# Side-chain edits in a minibinder against a bacterial HEAT repeat protein

A binder for this site on a bacterial HEAT repeat domain-containing protein has to cover a helical surface rich in isoleucine while accommodating the aspartate and lysine side chains beside it. Nonpolar groups gain from burial, whereas charges need water or a partner. All structures and binding outcomes here are computed, and none has been tested by experiment.

Target sequence: MNIMTQDIYNSIREILLCDEDIDFCCKLLLKITFNCDDWKWIQNVCIDIINSNREKNICGLAVTCIGHLARIHGKIEKERIFEVFNQQKDNPFINDRIGDAIDDIDMFVHE

Starting minibinder, 70 residues: SSSSSSSSRARARRLIELLVDAMEEGSEDLEEALAEVFRALASGDEEEAREVKERLSRDPDKSPIAEFFQ

A model of the two together, with the target as the first chain:
């Protein structure tokens, strides 16, 4: 689906990084992950969420959504993602979700 | 504070909510209409926004979307 323009992408990114309604942000991220074809853009937003130290639930969901990208598209930028995950290895709050996402990547992303 | 951008941000959020709902339902006609509204409002081109509103108002399936311009 090619209805996504840069203006729409920028608006979604701003919401996901800044909007105080975490439940809305989580729903939006999940819907975009399953319905938007631009996996690299979604991956980059997820990375930004993780690195921003936003609220724990959307950070955890961003990790889970990287695993979803692996399942849906069979593609992610492994080296970047593993570096981001390694920087979070001592975060007990999302560490189990990182393990699950790595399992998805190992299973579905070849090459 | 960011009061000057707050109404634009609220409108963008509302449009994104509607767009994502249309995507989830698989309604391609609504997706295209909502993306067009978003683009017209984001550009700030009042003539384009007026033309989009008039066209949507004439289509009974899309006239509720035209209310978004008011």
């Amino acid at each position: 689906m090619n209805i996504m323009t840069q203006d729409i992408y920028n608006s979604i990114r701003e919401i996901l990084l800044c909007d105080e309604d975490i439940d809305f942000c989580c729903k939006l991220l999940l819907k975009i992950t399953f319905n938007c074809d631009d996996w690299k853009w979604i991956q980059n937003v997820c990375i930004d969420i993780i690195n921003s130290n936003r609220e724990k639930n959307i950070c955890g969901l961003a990790v889970t959504c990287i695993g979803h990208l692996a399942r849906i598209h069979g593609k992610i930028e492994k080296e970047r993602i593993f570096e981001v995950f390694n920087q979070q290895k001592d975060n007990p709050f999302i560490n189990d979700r990182i393990g699950d996402a790595i399992d998805d990547i190992d299973m579905f992303v070849h090459e | 504070s960011s009061s000057s951008s707050s109404s634009s941000r609220a409108r963008a959020r509302r449009l994104i909510e509607l767009l994502v709902d249309a995507m989830e339902e698989g309604s391609e006609d609504l997706e295209e209409a909502l993306a067009e509204v978003f683009r017209a409002l984001a550009s700030g081109d009042e003539e384009e926004a007026r033309e989009v509103k008039e066209r949507l108002s004439r289509d009974p399936d899309k006239s509720p979307i035209a209310e978004f311009f008011q």

Initially, Ile16 and Leu19 on binder helix 1 and Phe38 on helix 2 rest against the target's isoleucines. Binder Arg13 pairs with target Asp19 and Asp21, and binder Asp21 and Glu24 pair with target Lys31. Each round edits the working design, the best binder so far.

## Round 1: M23L and F38L

With M23L and F38L, the model finds binding far less likely. Binder Met23 lies against target Asn35, and Phe38 against target Asp7, Ile8 and Ser11. The variant cannot be placed reliably, so the effect of either leucine is unknown, and the starting design stays.

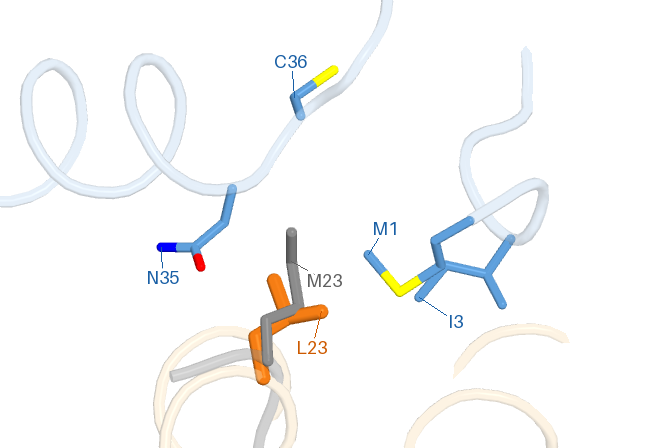
M23L overlaid on the earlier pose near target Asn35 and Cys36, with the old side chain gray, the new one orange and target residues blue. Dashes in these pictures mark polar contacts in a single prediction; the discussion ignores those that don't recur across predictions.

## Round 2: S7L and I16V

S7L and I16V make the design more likely to bind, by the model, and both are kept. Binder Val16 retains isoleucine's contacts with target Ile12, Ile15 and Leu28, and binder Val20 now reaches Leu28 too. The smaller side chain may let helix 1 settle closer. Position 7 has no lasting target contact before or after, though it could contribute indirectly.

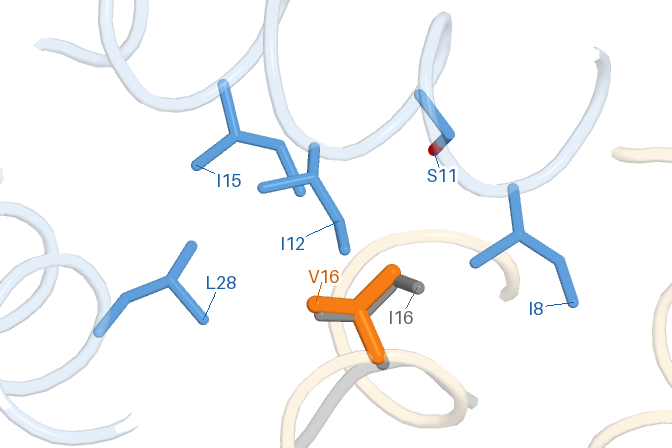
I16V among target Ile12, Ile15 and Leu28.

## Round 3: E31H, A35I and F38I

E31H, A35I and F38I, all on helix 2, leave predicted binding far less likely and are discarded. In the working design, Glu31 meets target Ile3, Ala35 grazes target Ile3 and Ile8, and Phe38 covers the target around Ile8. Branched isoleucines might crowd this face, but the variant has no dependable pose to confirm it.

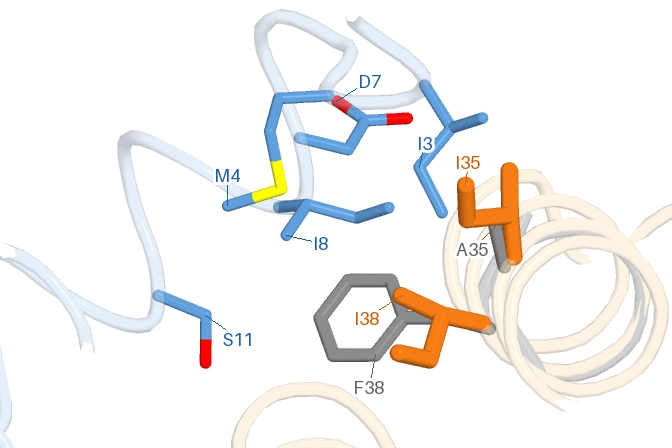
F38I and A35I superimposed on the earlier pose, with target Ile3, Asp7, Ile8 and Ser11.

## Round 4: L19V, E31D and E32A

The L19V, E31D and E32A variant is far less likely to bind in the model and is dropped. The original binder residues touch target Ile8, Ile3 and Met1, respectively. Every replacement is shorter, so lost reach is plausible, although the new contacts are unresolved.

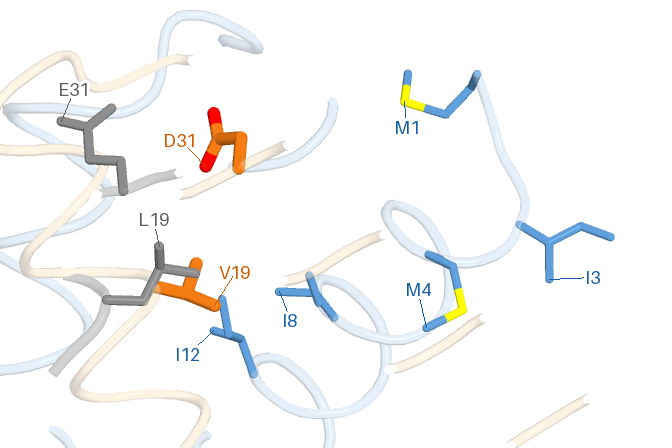
L19V and E31D beside target Ile3, Ile8 and Ile12.

## Round 5: V16L and D21Y

After V16L and D21Y, modelled binding is far less likely, and neither edit is retained. Binder Val16 sits among target Ile12, Ile15 and Leu28, while binder Asp21 forms a salt bridge with target Lys31. Tyrosine lacks the charge for that bridge and leucine changes the packing shape, but no clear pose emerges to distinguish these explanations.

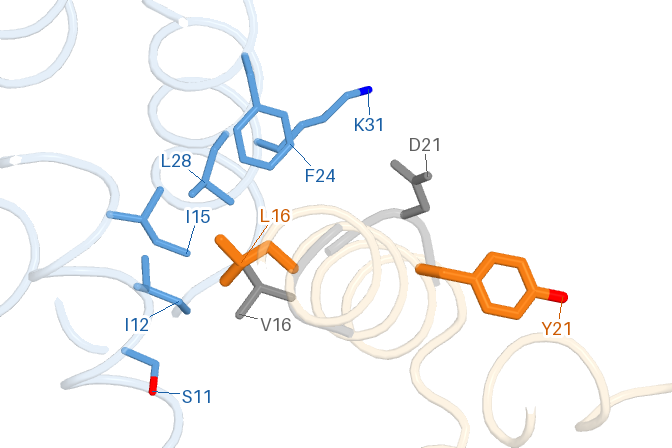
V16L and D21Y with target Ile12, Ile15, Leu28 and Lys31.

## Round 6: E28P and F38A

Combining E28P with F38A makes binding far less likely, according to the model, so the working design stands. Binder Glu28 contacts target Met1, and Phe38 spans target Asp7, Ile8 and Ser11. The variant's placement is uncertain. Proline could disturb helix 2, and alanine could leave target Ile8 poorly covered.

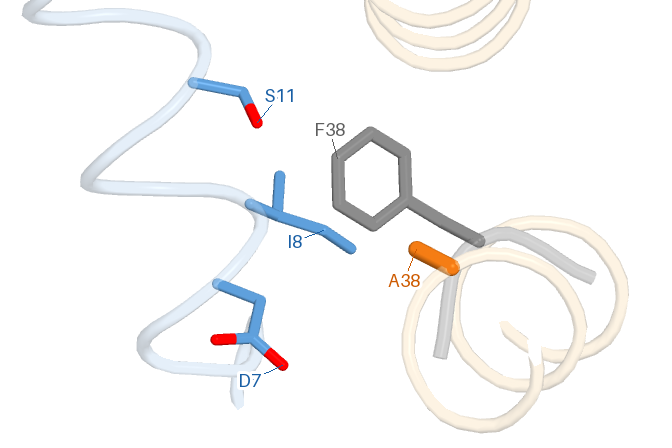
F38A opposite target Asp7, Ile8 and Ser11.

## Round 7: R9D and V20I

R9D and V20I give a design that the model considers less likely to bind, and it is set aside. Binder Ile20 meets target Leu28, Lys31 and Ile32 just as valine does, while binder Phe38 loses target Asp7. The extra bulk may shift the binder. Position 9 has no persistent contact in either form, though aspartate might be repelled by the target's acidic loop.

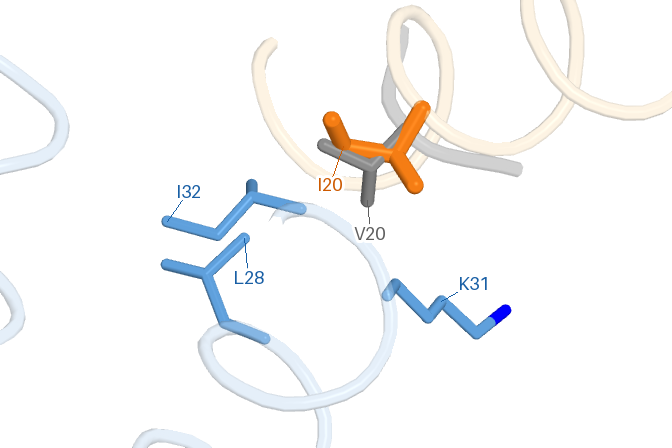
V20I against target Leu28, Lys31 and Ile32.

## Round 8: D21E and F38M

D21E with F38M lowers the predicted likelihood of binding, and the pair is not kept. Binder Glu21 only brushes target Lys31, where aspartate forms a salt bridge, suggesting that length matters as well as charge. Binder Met38 holds target Ile8 but gives up Asp7 and Ser11, and binder Glu31 loses target Ile3.

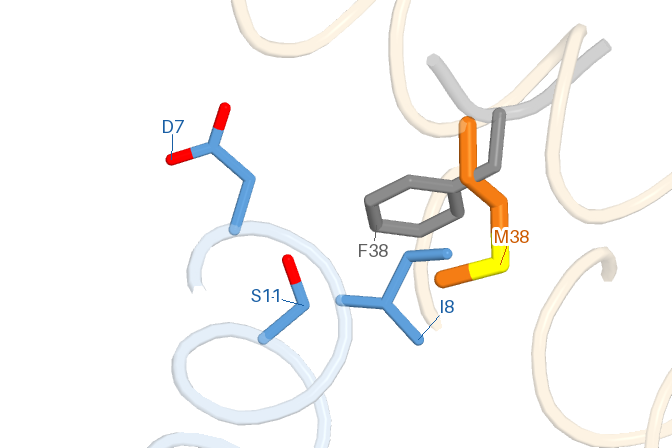
F38M near target Asp7, Ile8 and Ser11.

## Round 9: L19Y and V20A

With L19Y and V20A, the model finds binding more likely, and both enter the working design. Binder Tyr19 extends beyond leucine's partner, target Ile8, to Tyr9 and Ile12. Binder Ala20 keeps target Lys31 but releases Leu28 and Ile32.

Elsewhere, binder Arg9 gains a salt bridge with target Asp19, Met23 reaches target Ile32 and Ala35 meets target Thr5, while Glu31 leaves target Ile3. A larger residue beside a smaller one may match the surface better, although neither edit is tested alone.

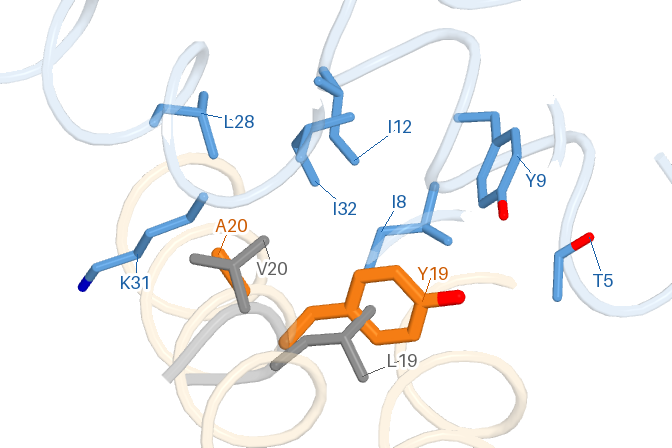
L19Y and V20A with target Ile8, Tyr9, Ile12 and Lys31.

## Round 10: R13V and L15F

The R13V and L15F variant is far less likely to bind, by the model, and is dropped. Binder Arg13 bridges to target Asp19 and Asp21 and lies against Phe24, whereas binder Leu15 only skims target Ile8. No trustworthy pose results. Losing the positive charge is a plausible cause, though the added phenylalanine could also interfere.

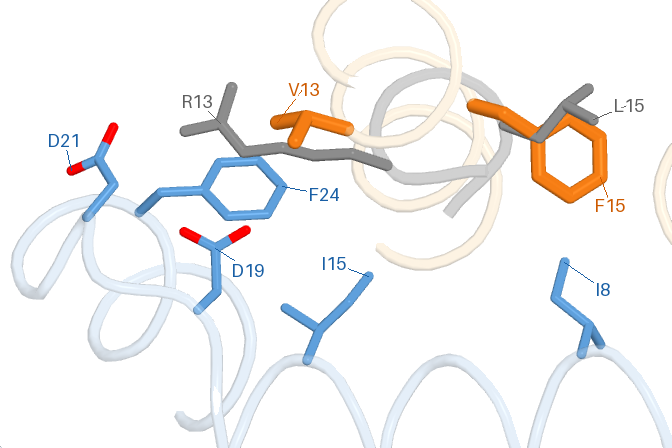
R13V and L15F overlaid on the earlier pose, with target Ile8, Asp19, Asp21 and Phe24.

## Round 11: R9E and M23N

R9E and M23N make predicted binding far less likely, leaving the working design unchanged. Binder Arg9 pairs with target Asp19, and Met23 lies along target Ile32, Asn35 and Cys36. The new geometry is unresolved, but glutamate could repel the aspartate, and short, polar asparagine may replace methionine's packing poorly.

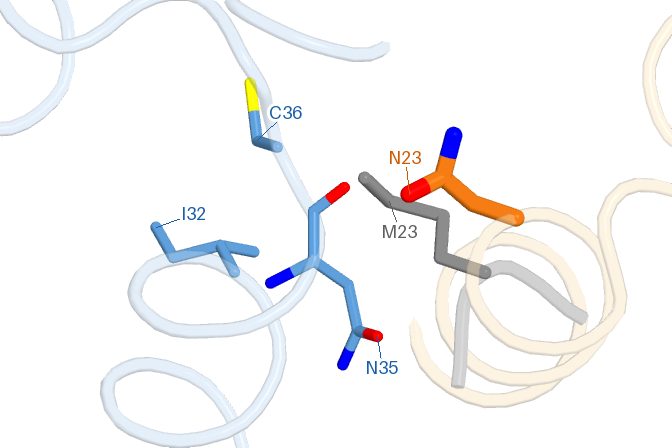
M23N beside target Ile32, Asn35 and Cys36.

## Round 12: R13L and E24I

After R13L and E24I, the design is far less likely to bind in the model, and both edits are discarded. Leucine cannot reproduce binder Arg13's salt bridges to target Asp19 and Asp21, and isoleucine removes the charge of binder Glu24 beside target Lys31. The variant has no reliable placement, but the parallel with round 10 suggests that the arginine matters.

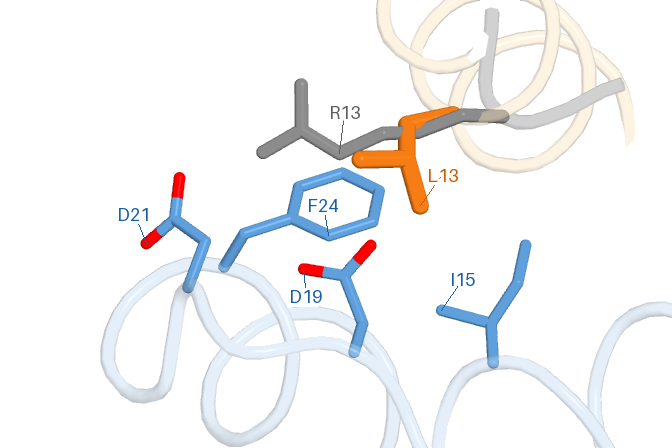
R13L near target Asp19, Asp21 and Phe24.

## Round 13: E17Q and E36L

E17Q and E36L reduce the modelled likelihood of binding and are not retained. Binder position 17 still touches target Phe24, and position 36 still touches target Met4. Binder Val16, Glu24 and Ala42 gain target Ser11, Asn35 and Asp7, respectively, while binder Arg9 loses its bridge to target Asp19. These mixed changes do not clearly explain the result.

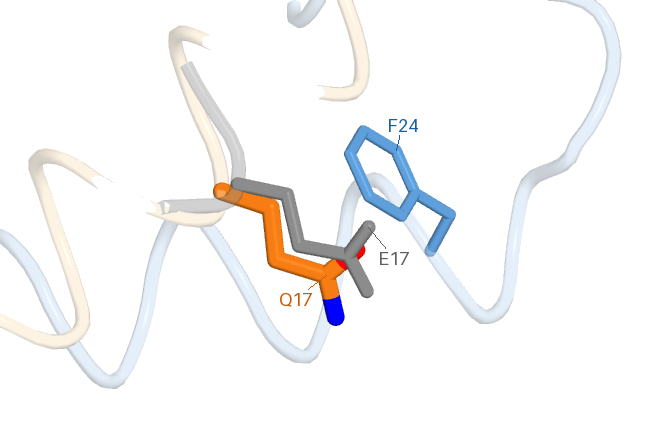
E17Q against target Phe24.

## Round 14: D21R and E24A

With D21R and E24A, binding is less likely by the model, so the working design stands. Binder Arg21 makes only glancing contact with target Lys31 in place of aspartate's salt bridge. Binder Ala24 touches that lysine as glutamate does, but offers no charge. Poorer charge complementarity is the probable cost.

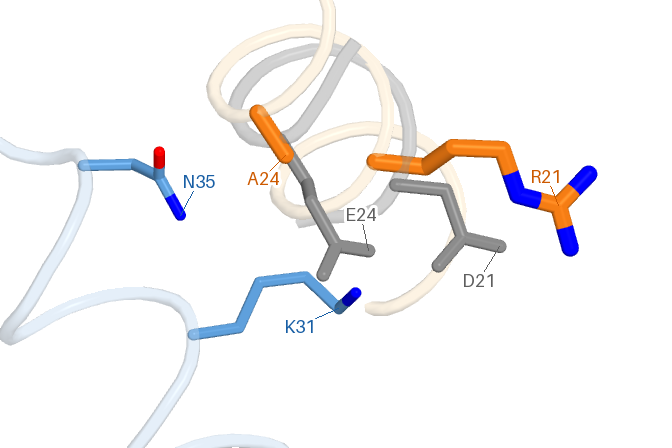
E24A and D21R with target Lys31 and Asn35.

## Round 15: M23L, F38T and I65L

The M23L, F38T and I65L variant is more likely to bind, by the model, and becomes the working design. Binder Leu23 keeps target Cys36 but not Ile32 or Asn35. Binder Thr38 keeps target Asp7 and Ile8 but not Ser11, and position 65, on binder helix 4, has no consistent target contact either way.

Binder Val16, Glu24 and Arg39 gain target Ser11, Asn35 and Asp7, respectively, while binder Arg9, Tyr19 and Ala35 lose target Asp19, Tyr9 and Thr5. Threonine's hydroxyl and methyl groups may suit the boundary between an aspartate and an isoleucine, but no single edit can be credited. M23L also appears in round 1, so the accompanying changes evidently matter.

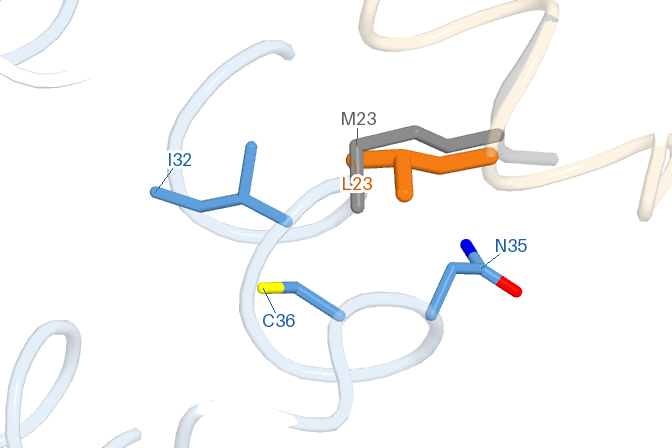
M23L beside target Ile32, Asn35 and Cys36.

## Round 16: A20L and D21R

A20L and D21R leave the design far less likely to bind in the prediction, and neither is kept. Binder Ala20 and Asp21 both engage target Lys31. Although the new pose is uncertain, added bulk and a reversed charge are explanations consistent with rounds 7 and 14.

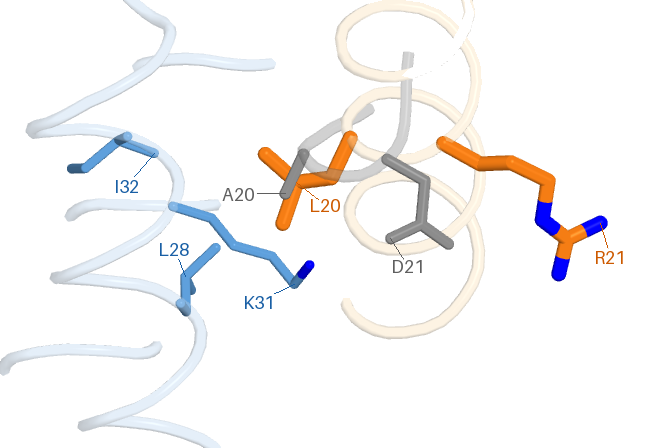
A20L and D21R near target Leu28, Lys31 and Ile32.

## Round 17: V16L, T38L and P64V

For V16L, T38L and P64V, the model finds binding far less likely, and the edits are dropped. Binder Leu16 keeps all of valine's partners, and Leu38 holds target Ile8 while trading Asp7 for Ser11. Binder Ala42 also loses target Asp7, while Arg9 regains its bridge to target Asp19. Position 64, on binder helix 4, makes no lasting target contact before or after. These modest shifts do not account for so large a decline.

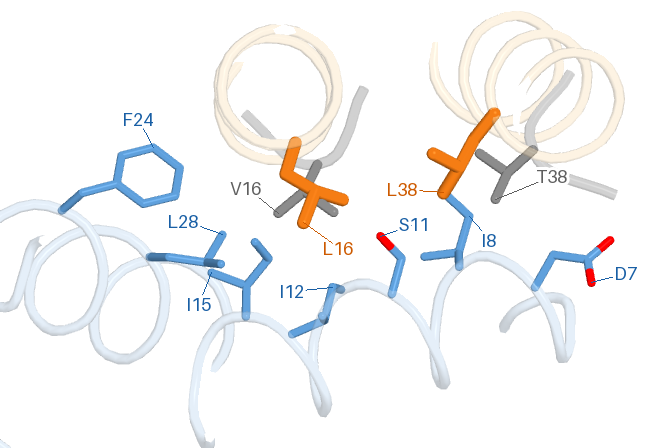
V16L and T38L with target Asp7, Ile8, Ser11, Ile12, Ile15 and Leu28.

## Round 18: E17R and E31A

With E17R and E31A, the design is about as likely to bind as before, by the model, and the working design stays. Binder Arg17 rests on target Phe24 as glutamate does, perhaps through the methylene groups common to both. Neither residue at binder position 31 steadily touches the target.

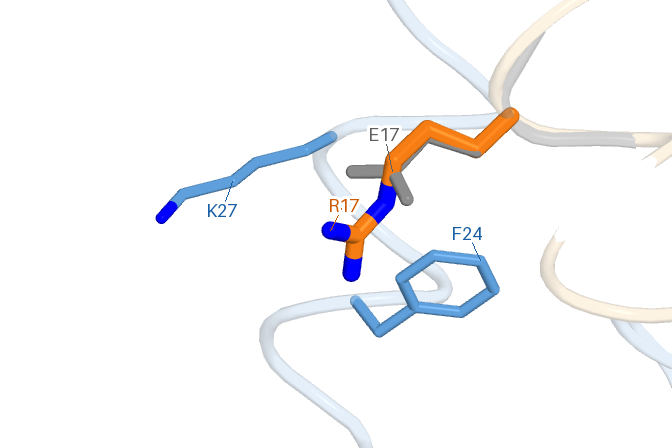
E17R beside target Phe24 and Lys27.

## The final design and what the target wants

The best design comes from round 15 and carries S7L, I16V, L19Y, V20A, M23L, F38T and I65L. By the model, it is far more likely to bind than the start, and its interface is predicted with confidence.

Final sequence: SSSSSSLSRARARRLVELYADALEEGSEDLEEALAEVTRALASGDEEEAREVKERLSRDPDKSPLAEFFQ

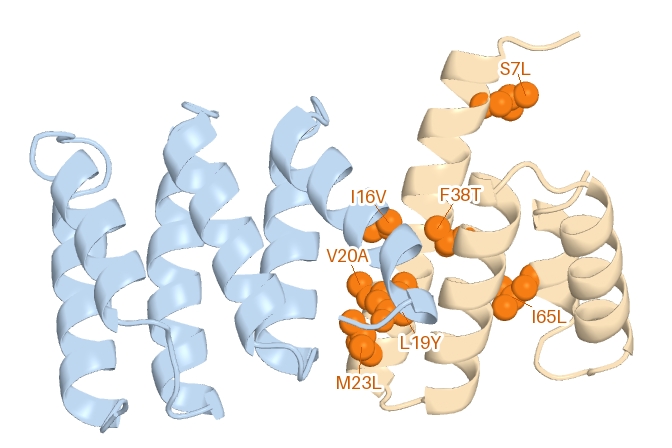
The final complex, with the target pale blue, the binder pale orange and side chains that differ from the start as orange spheres.

The predictions favor a closely fitted hydrophobic face on binder helix 1, although every round combines edits and preferences at single positions remain inferences. Compact Val16 covers target Ser11, Ile12, Ile15 and Leu28. Aromatic Tyr19 spans target Ile8 and Ile12, with small Ala20 as its neighbor on the binder, and nonpolar Leu23 meets target Cys36.

Around this face, the predictions favor complementary charges: binder Arg13 against target Asp19, and binder Asp21 and Glu24 against target Lys31. Binder position 17 appears to accept a long side chain of either charge. On helix 2, small, partly polar Thr38 sits against target Asp7 and Ile8, with binder Arg39 and Ala42 also touching Asp7 and binder Ala35 meeting target Met4.

The binder changes to avoid, by these predictions, are aliphatic replacements for Arg13, leucine at 16, larger residues at 20, and asparagine at 23. Every variant that replaces binder Asp21, even with glutamate, also fares worse, as does every variant with leucine, isoleucine, methionine or alanine at 38.